The target is a STAS/SEC14 domain-containing protein.

Target sequence: MILLEKSKGVLEYDESTPCVIGRFTGFMKSDEFRAFLLKGLEYCIQYKPEGKDIMWLADTRSHSVQQKEDTDWVATHWNPKALEAGIRYVAFIVPENVFGEMAVKNYMNQSTKYGGKTLHIGMFSTANQAKEWFKKEAKVEV

Starting minibinder: MSEKDKKLAKFLKDQLVVIGIMLSIFGGDPLKDPKADSLNARRYYQLSAQRDELMVELNKLEQ

Co-folded model of the target and the binder:
């Protein structure tokens, strides 16, 4: 289900997972990028089932290179806000050729901690791989 | 720009996007947060250096 459609990005909801999907389709200025991510978080909160997890799924296959200040902002503002809101699972769809290059470094499953809470992060070449990862991981979490 | 250069530029851009994702995981610039975890600070500096190197190579192709 399309939640929001803009020229540089699309927000979608997949009830069957459940997840909110953020598709990056062009270059966003810092204010646009940050607003898009915050809106995606708002939809995650809105659609989060009671007592169950929802995944944020970022499709970055057509994403432009972002400024380092914006990646720092994600780490210091967006991630903590997502954890505070009850989001525990974040997945990225990345180009398959880069995924192959990065496999040596084992970046597929990462986690980071903010004040004793853990954000689980996965990188995948397809949306289906990300959704299967989430369903497996969320069923194990209590 | 040649077809070879276009393919290399796309490959560099794709790597830079993934590096940006990893930088977003490790908690931002440790110089701006003295309480940052030392392992995450090491990972951040390694990725930031790799980003800077790839940006130089990309700029050469596009200029």
């Amino acid at each position: 289900m399309i939640l929001l459609e803009k020229s540089k990005g699309v927000l979608e909801y997949d009830e069957s997972t459940p997840c909110v999907i953020g598709r990056f389709t062009g270059f966003m200025k810092s204010d646009e990028f940050r607003a898009f991510l915050l809106k995606g978080l708002e939809y995650c909160i809105q659609y989060k089932p009671e007592g169950k997890d929802i995944m944020w799924l970022a499709d970055t296959r057509s994403h432009s290179v972002q400024q380092k200040e914006d990646t720092d902002w994600v780490a210091t503002h967006w991630n903590p806000k997502a954890l505070e809101a009850g989001i525990r699972y974040v997945a990225f769809i990345v180009p398959e050729n880069v995924f192959g290059e990065m496999a040596v470094k084992n970046y597929m499953n990462q986690s980071t901690k903010y004040g004793g809470k853990t954000l689980h992060i996965g990188m995948f070449s397809t949306a289906n791989q990300a959704k299967e990862w989430f369903k497996k991981e969320a069923k194990v979490e209590v | 720009m040649s077809e070879k250069d276009k393919k290399l530029a796309k490959f560099l851009k794709d790597q830079l996007v993934v590096i940006g994702i990893m930088l977003s995981i490790f908690g931002g610039d440790p110089l701006k947060d003295p309480k940052a975890d030392s392992l995450n600070a090491r990972r951040y500096y390694q990725l930031s250096a790799q980003r800077d190197e790839l940006m130089v190579e990309l700029n050469k192709l596009e200029q």

All structures and outcomes here are computed predictions, and none has been checked by experiment.

## Variant 1: F11K, G20Y

In the binder's first helix, Phe11 rests against target Glu101, and Gly20 grazes target Thr71. The modelled interface deteriorates, so the starting design remains the current lead. Lys11 finds no stable partner. Tyr20 reaches target Val65, Gln66, Gln67 and Thr71 and hydrogen-bonds to the Gln66 backbone, but binder Ser48 and Arg51 lose their hydrogen bonds, perhaps displaced by the ring.

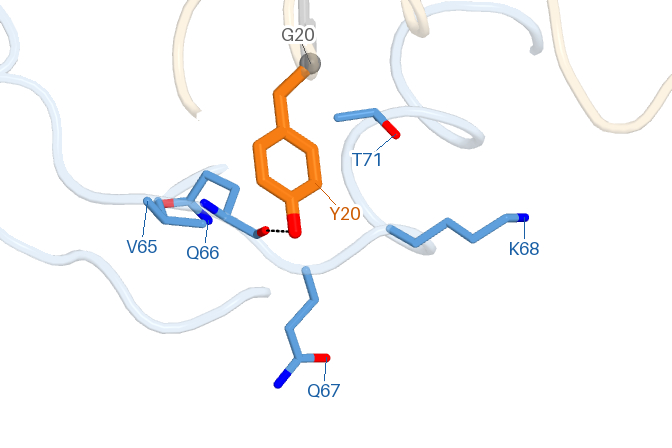
G20Y beside target Val65 to Lys68 and Thr71, with the old residue gray, the new one orange and the target blue. Dashes in these pictures mark polar contacts in a single prediction; some don't hold up in repeat predictions, and the text doesn't count them.

## Variant 2: V17R, I21L, Q50F

Val17 contacts target His63, and Ile21 sits against target Thr60, Phe92 and Met123; Gln50, in the binder's second helix, has no regular partner. The modelled interface deteriorates sharply, and the binder can no longer be placed reliably. Burying arginine in a largely nonpolar patch is a plausible cause, though untested alone.

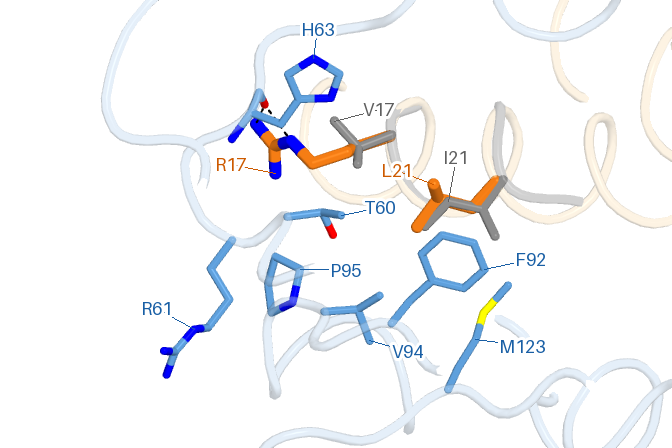
V17R and I21L among target Thr60, His63, Phe92 and Met123.

## Variant 3: P30V, Q50E

Neither Pro30 nor Gln50 of the binder consistently touches the target. The modelled interface improves, and both changes pass into the current lead. Val30 stays out of contact and Glu50 only brushes target Met102, but binder Phe26 now meets target Gln110, and binder Leu31 meets target Asp72 and Thr76. Replacing proline may let the end of the first helix settle closer.

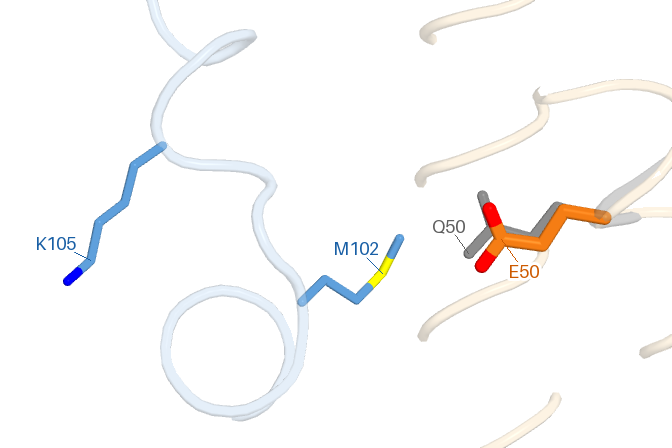
Q50E near target Met102 and Lys105.

## Variant 4: L12I, D33N

Binder Leu12, in the first helix, and Asp33, in the loop, make no lasting target contact. The modelled interface is essentially unchanged, and neither change is kept. The replacements also lack partners, which probably explains the indifference.

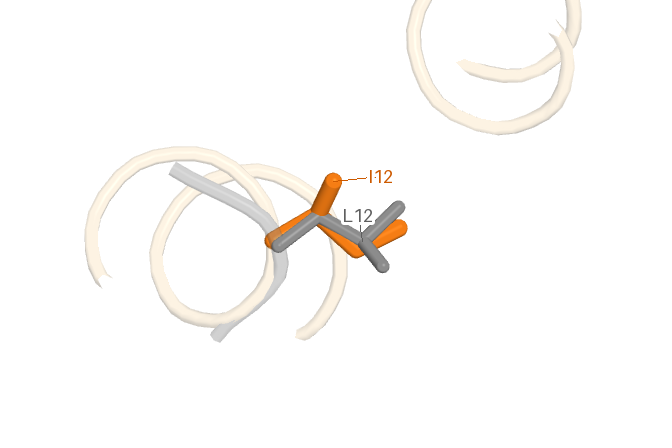
L12I, with no target residue close enough to draw.

## Variant 5: D14E, L23Q

Asp14 lies against target Pro95 and hydrogen-bonds to target Asn97, while Leu23 skims target Lys68, Thr71 and Ala75. Here the modelled interface deteriorates. Glu14 keeps the proline contact without the hydrogen bond, Gln23 disengages, and bonds to target Thr112 and Lys68 disappear. The longer acid may fit poorly, or position 23 may need its hydrophobic surface.

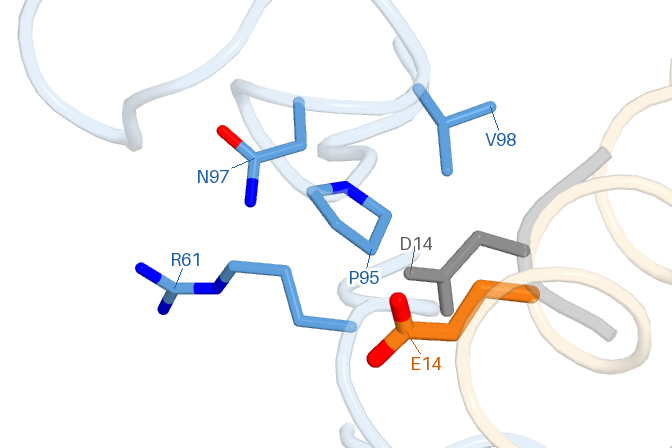
D14E with target Arg61, Pro95, Asn97 and Val98.

## Variant 6: F11P, K13W, R51K

Phe11 touches target Glu101 and Lys13 touches target Val65; Arg51 lies along target Lys68 and bonds to the target's Gln66 backbone. With these changes the modelled interface deteriorates. Trp13 retains its partner, but Pro11 only grazes target Asn97, and Lys51 loses hold. Lysine probably cannot reproduce arginine's reach and bonding geometry, and proline may disturb the helix.

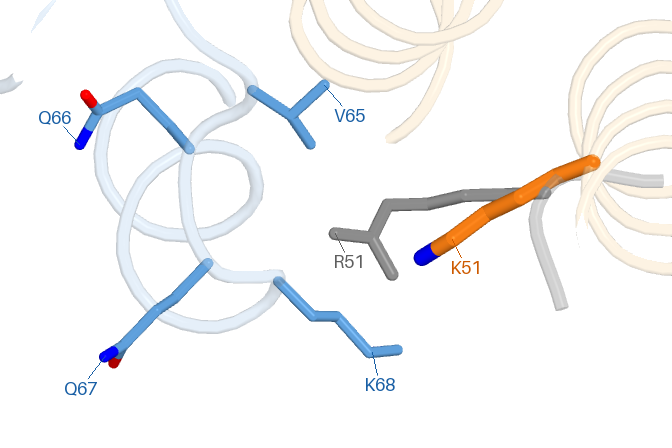
R51K opposite target Val65 to Lys68.

## Variant 7: I21F, I25M

Ile21 fits against target Thr60, Phe92 and Met123. Ile25 contacts target Ile121 and makes a backbone hydrogen bond with target Thr112. The modelled interface deteriorates. Phe21 adds target Phe24, His63 and Gln66 but gives up Met123, and Met25 touches target Phe92 and Ile121 without the bond. Shape seems to matter more here than extra hydrophobic contact.

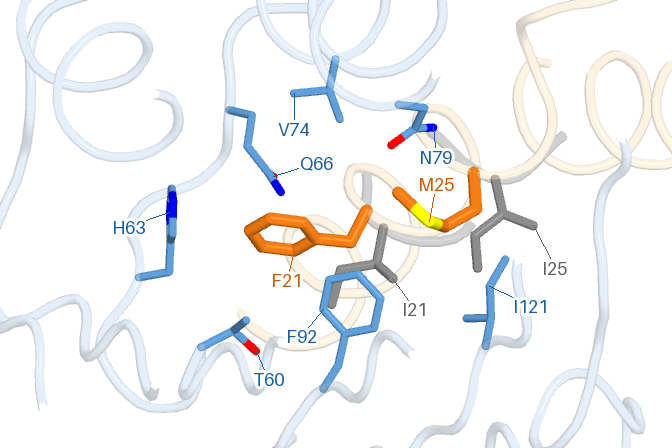
I21F and I25M among target Thr60, His63, Gln66, Phe92 and Ile121.

## Variant 8: Q15G, S48T, M55P

Gln15 leans on target Met102, Ser48 hydrogen-bonds to target Lys68, and Met55 just reaches target Val65. A large deterioration of the modelled interface follows. Gly15 merely brushes target Val98, while Thr48 and Pro55 hold no contact. Glycine and proline both tend to destabilize helices, so the damage may extend beyond the lost contacts.

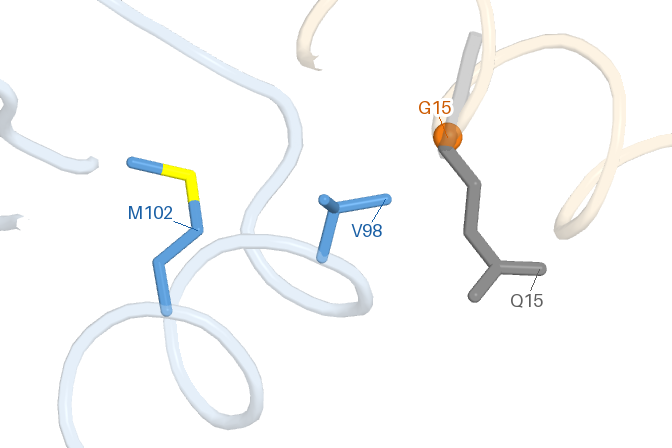
Q15G beside target Val98 and Met102.

## Variant 9: S24L, L31R

Ser24 nestles against target Thr71 and Val74, with a backbone hydrogen bond to target Asn79; Leu31 covers target Asp72 and Thr76. The modelled interface deteriorates severely. Leu24 adds target Ala75 and Phe92, and Arg31 forms a salt bridge with target Asp72, yet hydrogen bonds to target Asn79, Thr112, Gln110 and Asp72 are lost. The added bulk may wedge the surfaces apart.

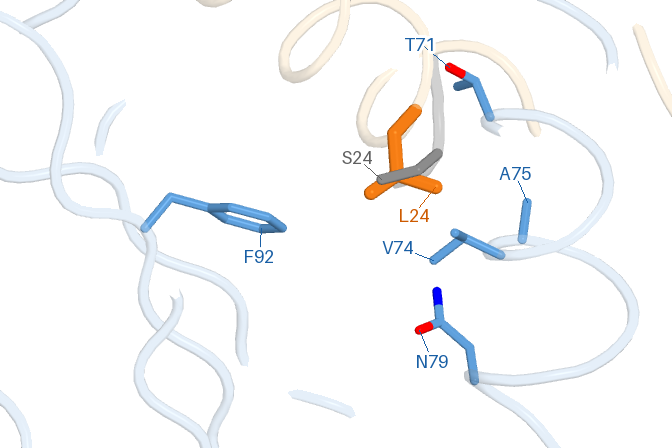
S24L with target Thr71, Val74, Ala75, Asn79 and Phe92.

## Variant 10: F26N, R51P

Phe26 lies against target Tyr107 and Gln110, and Arg51 engages target Gln66 and Lys68. This pair makes the modelled interface much worse. Asn26 hydrogen-bonds to target Gln110 but abandons the tyrosine, Pro51 has no partner, and binder Ser48 loses its bond. Proline probably distorts the second helix as well as removing arginine's contacts.

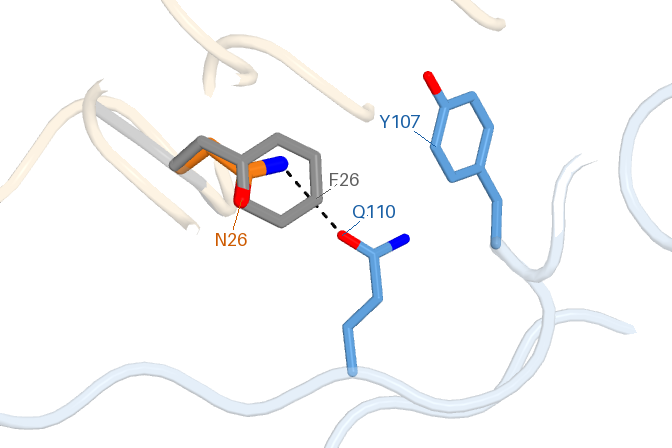
F26N next to target Tyr107 and Gln110.

## Variant 11: F11A, K13Y, L23K

Phe11 contacts target Glu101, Lys13 contacts target Val65, and Leu23 lightly touches target Lys68, Thr71 and Ala75. The modelled interface deteriorates. Tyr13 keeps its partner, Ala11 only skims target Asn97, and Lys23 grazes target Lys68 and Ala75. Repulsion between the lysines might explain why target Lys68 loses its bond to binder Ser48, although many other variants lose it too.

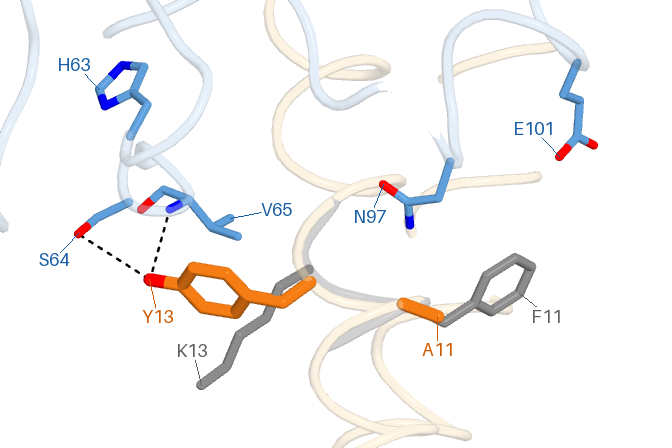
K13Y and F11A near target Val65, Asn97 and Glu101.

## Variant 12: F11L, Y44A, S48L

Phe11 meets target Glu101, while Tyr44 and Ser48 hydrogen-bond from the second helix to target Asp72 and Lys68, respectively. The result is a poorer modelled interface. Leu11 brushes target Asn97 and Val98, Ala44 loses contact, and Leu48 touches target Lys68 without bonding. Binder Arg51 also disengages, suggesting that these polar contacts support one another.

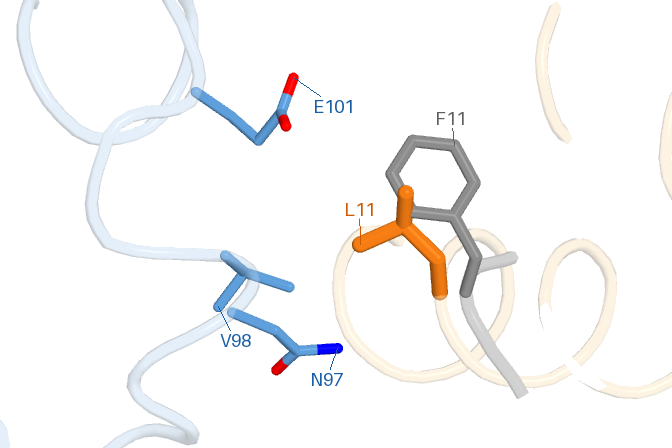
F11L with target Asn97, Val98 and Glu101.

## Variant 13: L8R, D29E, D37N

In the current lead, Leu8 and Asp29 of the first helix and Asp37 of the loop have no persistent target contact. The modelled interface improves, and all three changes are carried forward. The new residues also lack partners, though binder Val17 gains target Val65. Contacts explain little here; a more positive overall charge or better helix formation might contribute.

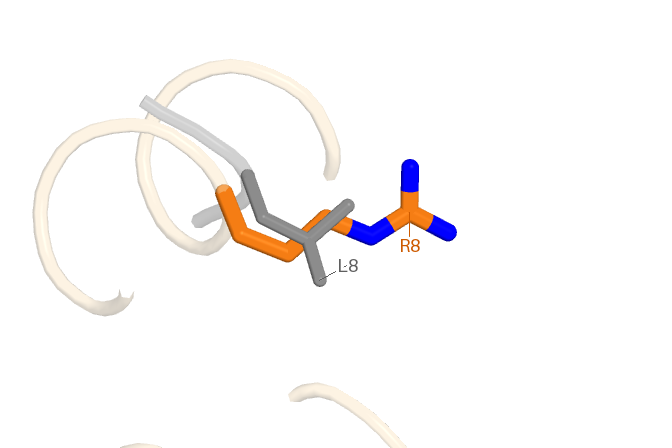
L8R, with no target residue near enough to show.

## Variant 14: Q46A, E62L

Gln46 and Glu62 sit in the binder's second helix without steady target partners. The modelled interface holds about level, and the current lead stands. Ala46 and Leu62 likewise stay out of the interface, so these positions appear tolerant.

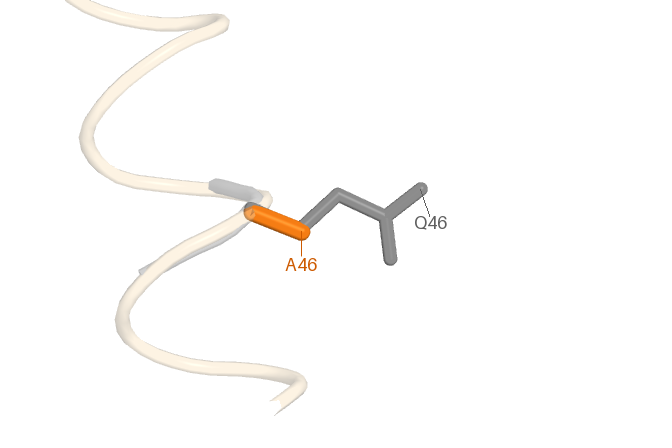
Q46A, with no target residue within drawing range.

## Variant 15: Q15L, L23I, L31R

Gln15 contacts target Met102, Leu23 now rests on target Lys68, and Leu31 spans target Asp72 and Thr76. The modelled interface deteriorates greatly. Leu15 and Ile23 make only glancing contacts, Arg31 keeps just the threonine, and binder Ser48 loses its bond. Both variants containing Arg31 fare badly, with or without a salt bridge, though neither isolates it.

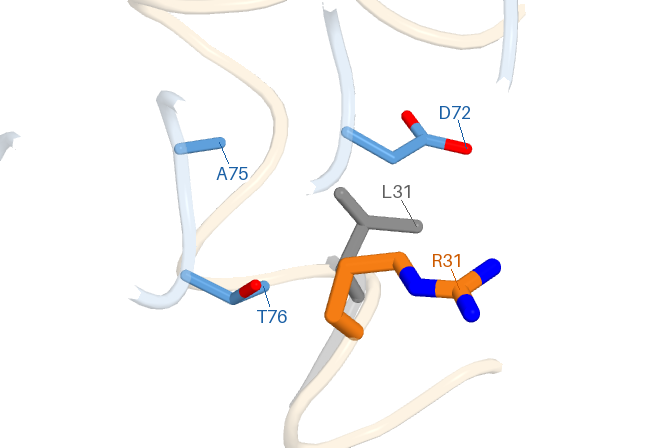
L31R beside target Asp72, Ala75 and Thr76.

## Variant 16: F11I, D14R, R43K

Phe11 now only grazes target Asn97 and Glu101, and Asp14 touches target Pro95. Arg43 lies on target Tyr107 and bonds to target Gln110. The modelled interface comes out about the same, so nothing is adopted. Ile11 contacts target Glu101, and Arg14 adds a salt bridge to that residue and a hydrogen bond to target Asn97. Lys43 scarcely reaches target Gln110, so gains and losses may cancel.

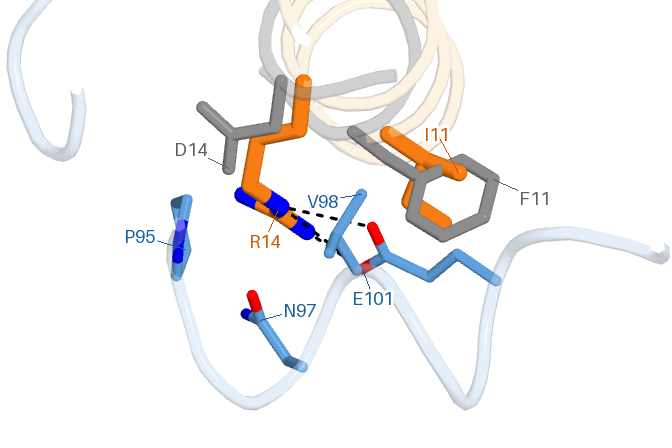
D14R and F11I with target Pro95, Asn97, Val98 and Glu101.

## Variant 17: G20A, E50D, R51Q

Gly20 skims target Thr71, Glu50 has no stable partner, and Arg51 holds target Gln66 and Lys68. Together these changes cause a steep deterioration in the modelled interface. Contacts at binder positions 20 and 50 are unaltered, but Gln51 loses the backbone bond and only brushes the lysine. Losing arginine is the likeliest cause, consistent with the lysine and proline replacements.

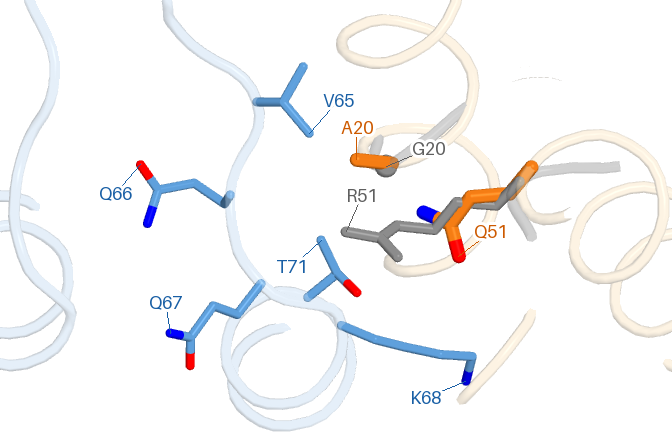
R51Q and G20A near target Val65 to Lys68 and Thr71.

## Variant 18: L16V, Y44H

Leu16 sits against target Val65, and Tyr44 hydrogen-bonds to target Asp72. The modelled interface deteriorates sharply. Val16 preserves its contact, whereas His44 hardly reaches the aspartate. Histidine is probably too short to stand in for the tyrosine hydroxyl, though valine's poor helix propensity could also contribute.

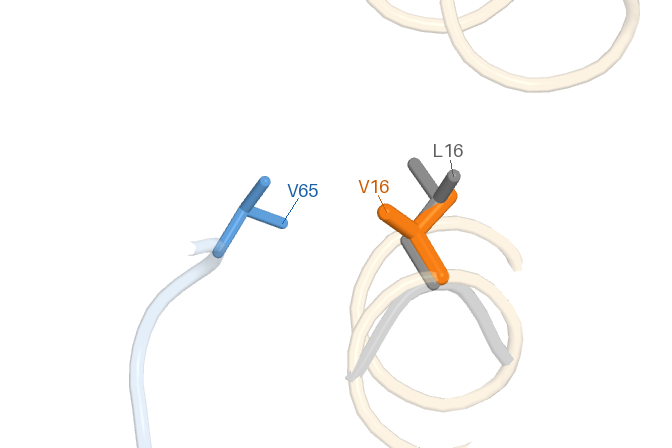
L16V against target Val65.

## Variant 19: D14R, F26W

Asp14 touches target Pro95, and Phe26 contacts target Tyr107 and Gln110. The modelled interface deteriorates. Arg14 keeps the proline contact but forms no salt bridge this time. Trp26 retains only the tyrosine, and binder Arg43 loses its bond to target Gln110, possibly crowded by the larger ring.

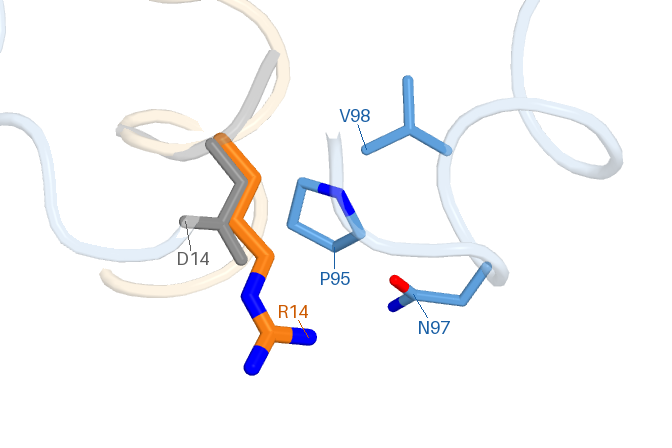
D14R beside target Pro95, Asn97 and Val98.

## What the target wants

The best design is variant 13, which carries L8R, D29E, P30V, D37N and Q50E. Its modelled interface is confidently predicted and far better than the starting one.

Final sequence: MSEKDKKRAKFLKDQLVVIGIMLSIFGGEVLKDPKANSLNARRYYQLSAERDELMVELNKLEQ

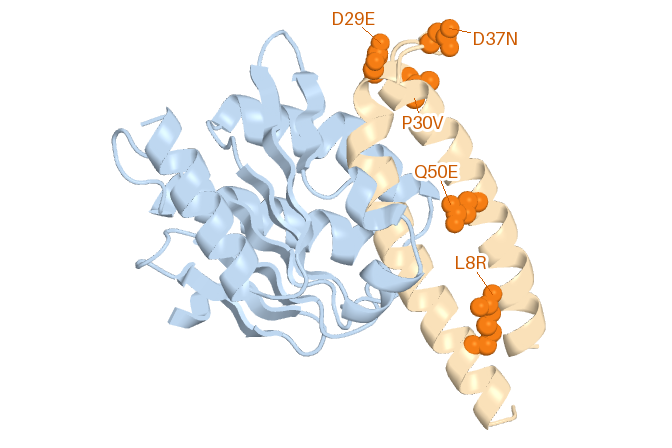
The final complex, with the target pale blue, the binder pale orange and side chains that differ from the start as orange spheres.

The predictions favor a first helix with closely fitted hydrophobic side chains: Leu16 and Val17 at target Val65, Val18 at target Val94 and Val98, Ile21 and Met22 around target Met123, and Ile25 at target Ile121. They also favor small residues at binder positions 20 and 24, glutamine at 15, leucine at 23 and 31, and Phe26 against target Tyr107 and Gln110.

On the second helix they favor polar side chains of suitable reach: Arg43 to target Gln110, Tyr44 to target Asp72, Ser48 to target Lys68, and Arg51 to the target's Gln66 backbone.

Variants that enlarge the central residues, put proline into a helix, or replace binder Tyr44, Ser48 or Arg51 all fare worse, although grouped changes leave individual blame uncertain. The predicted gains come from changing residues outside the main contacts while preserving this packing and hydrogen bonding.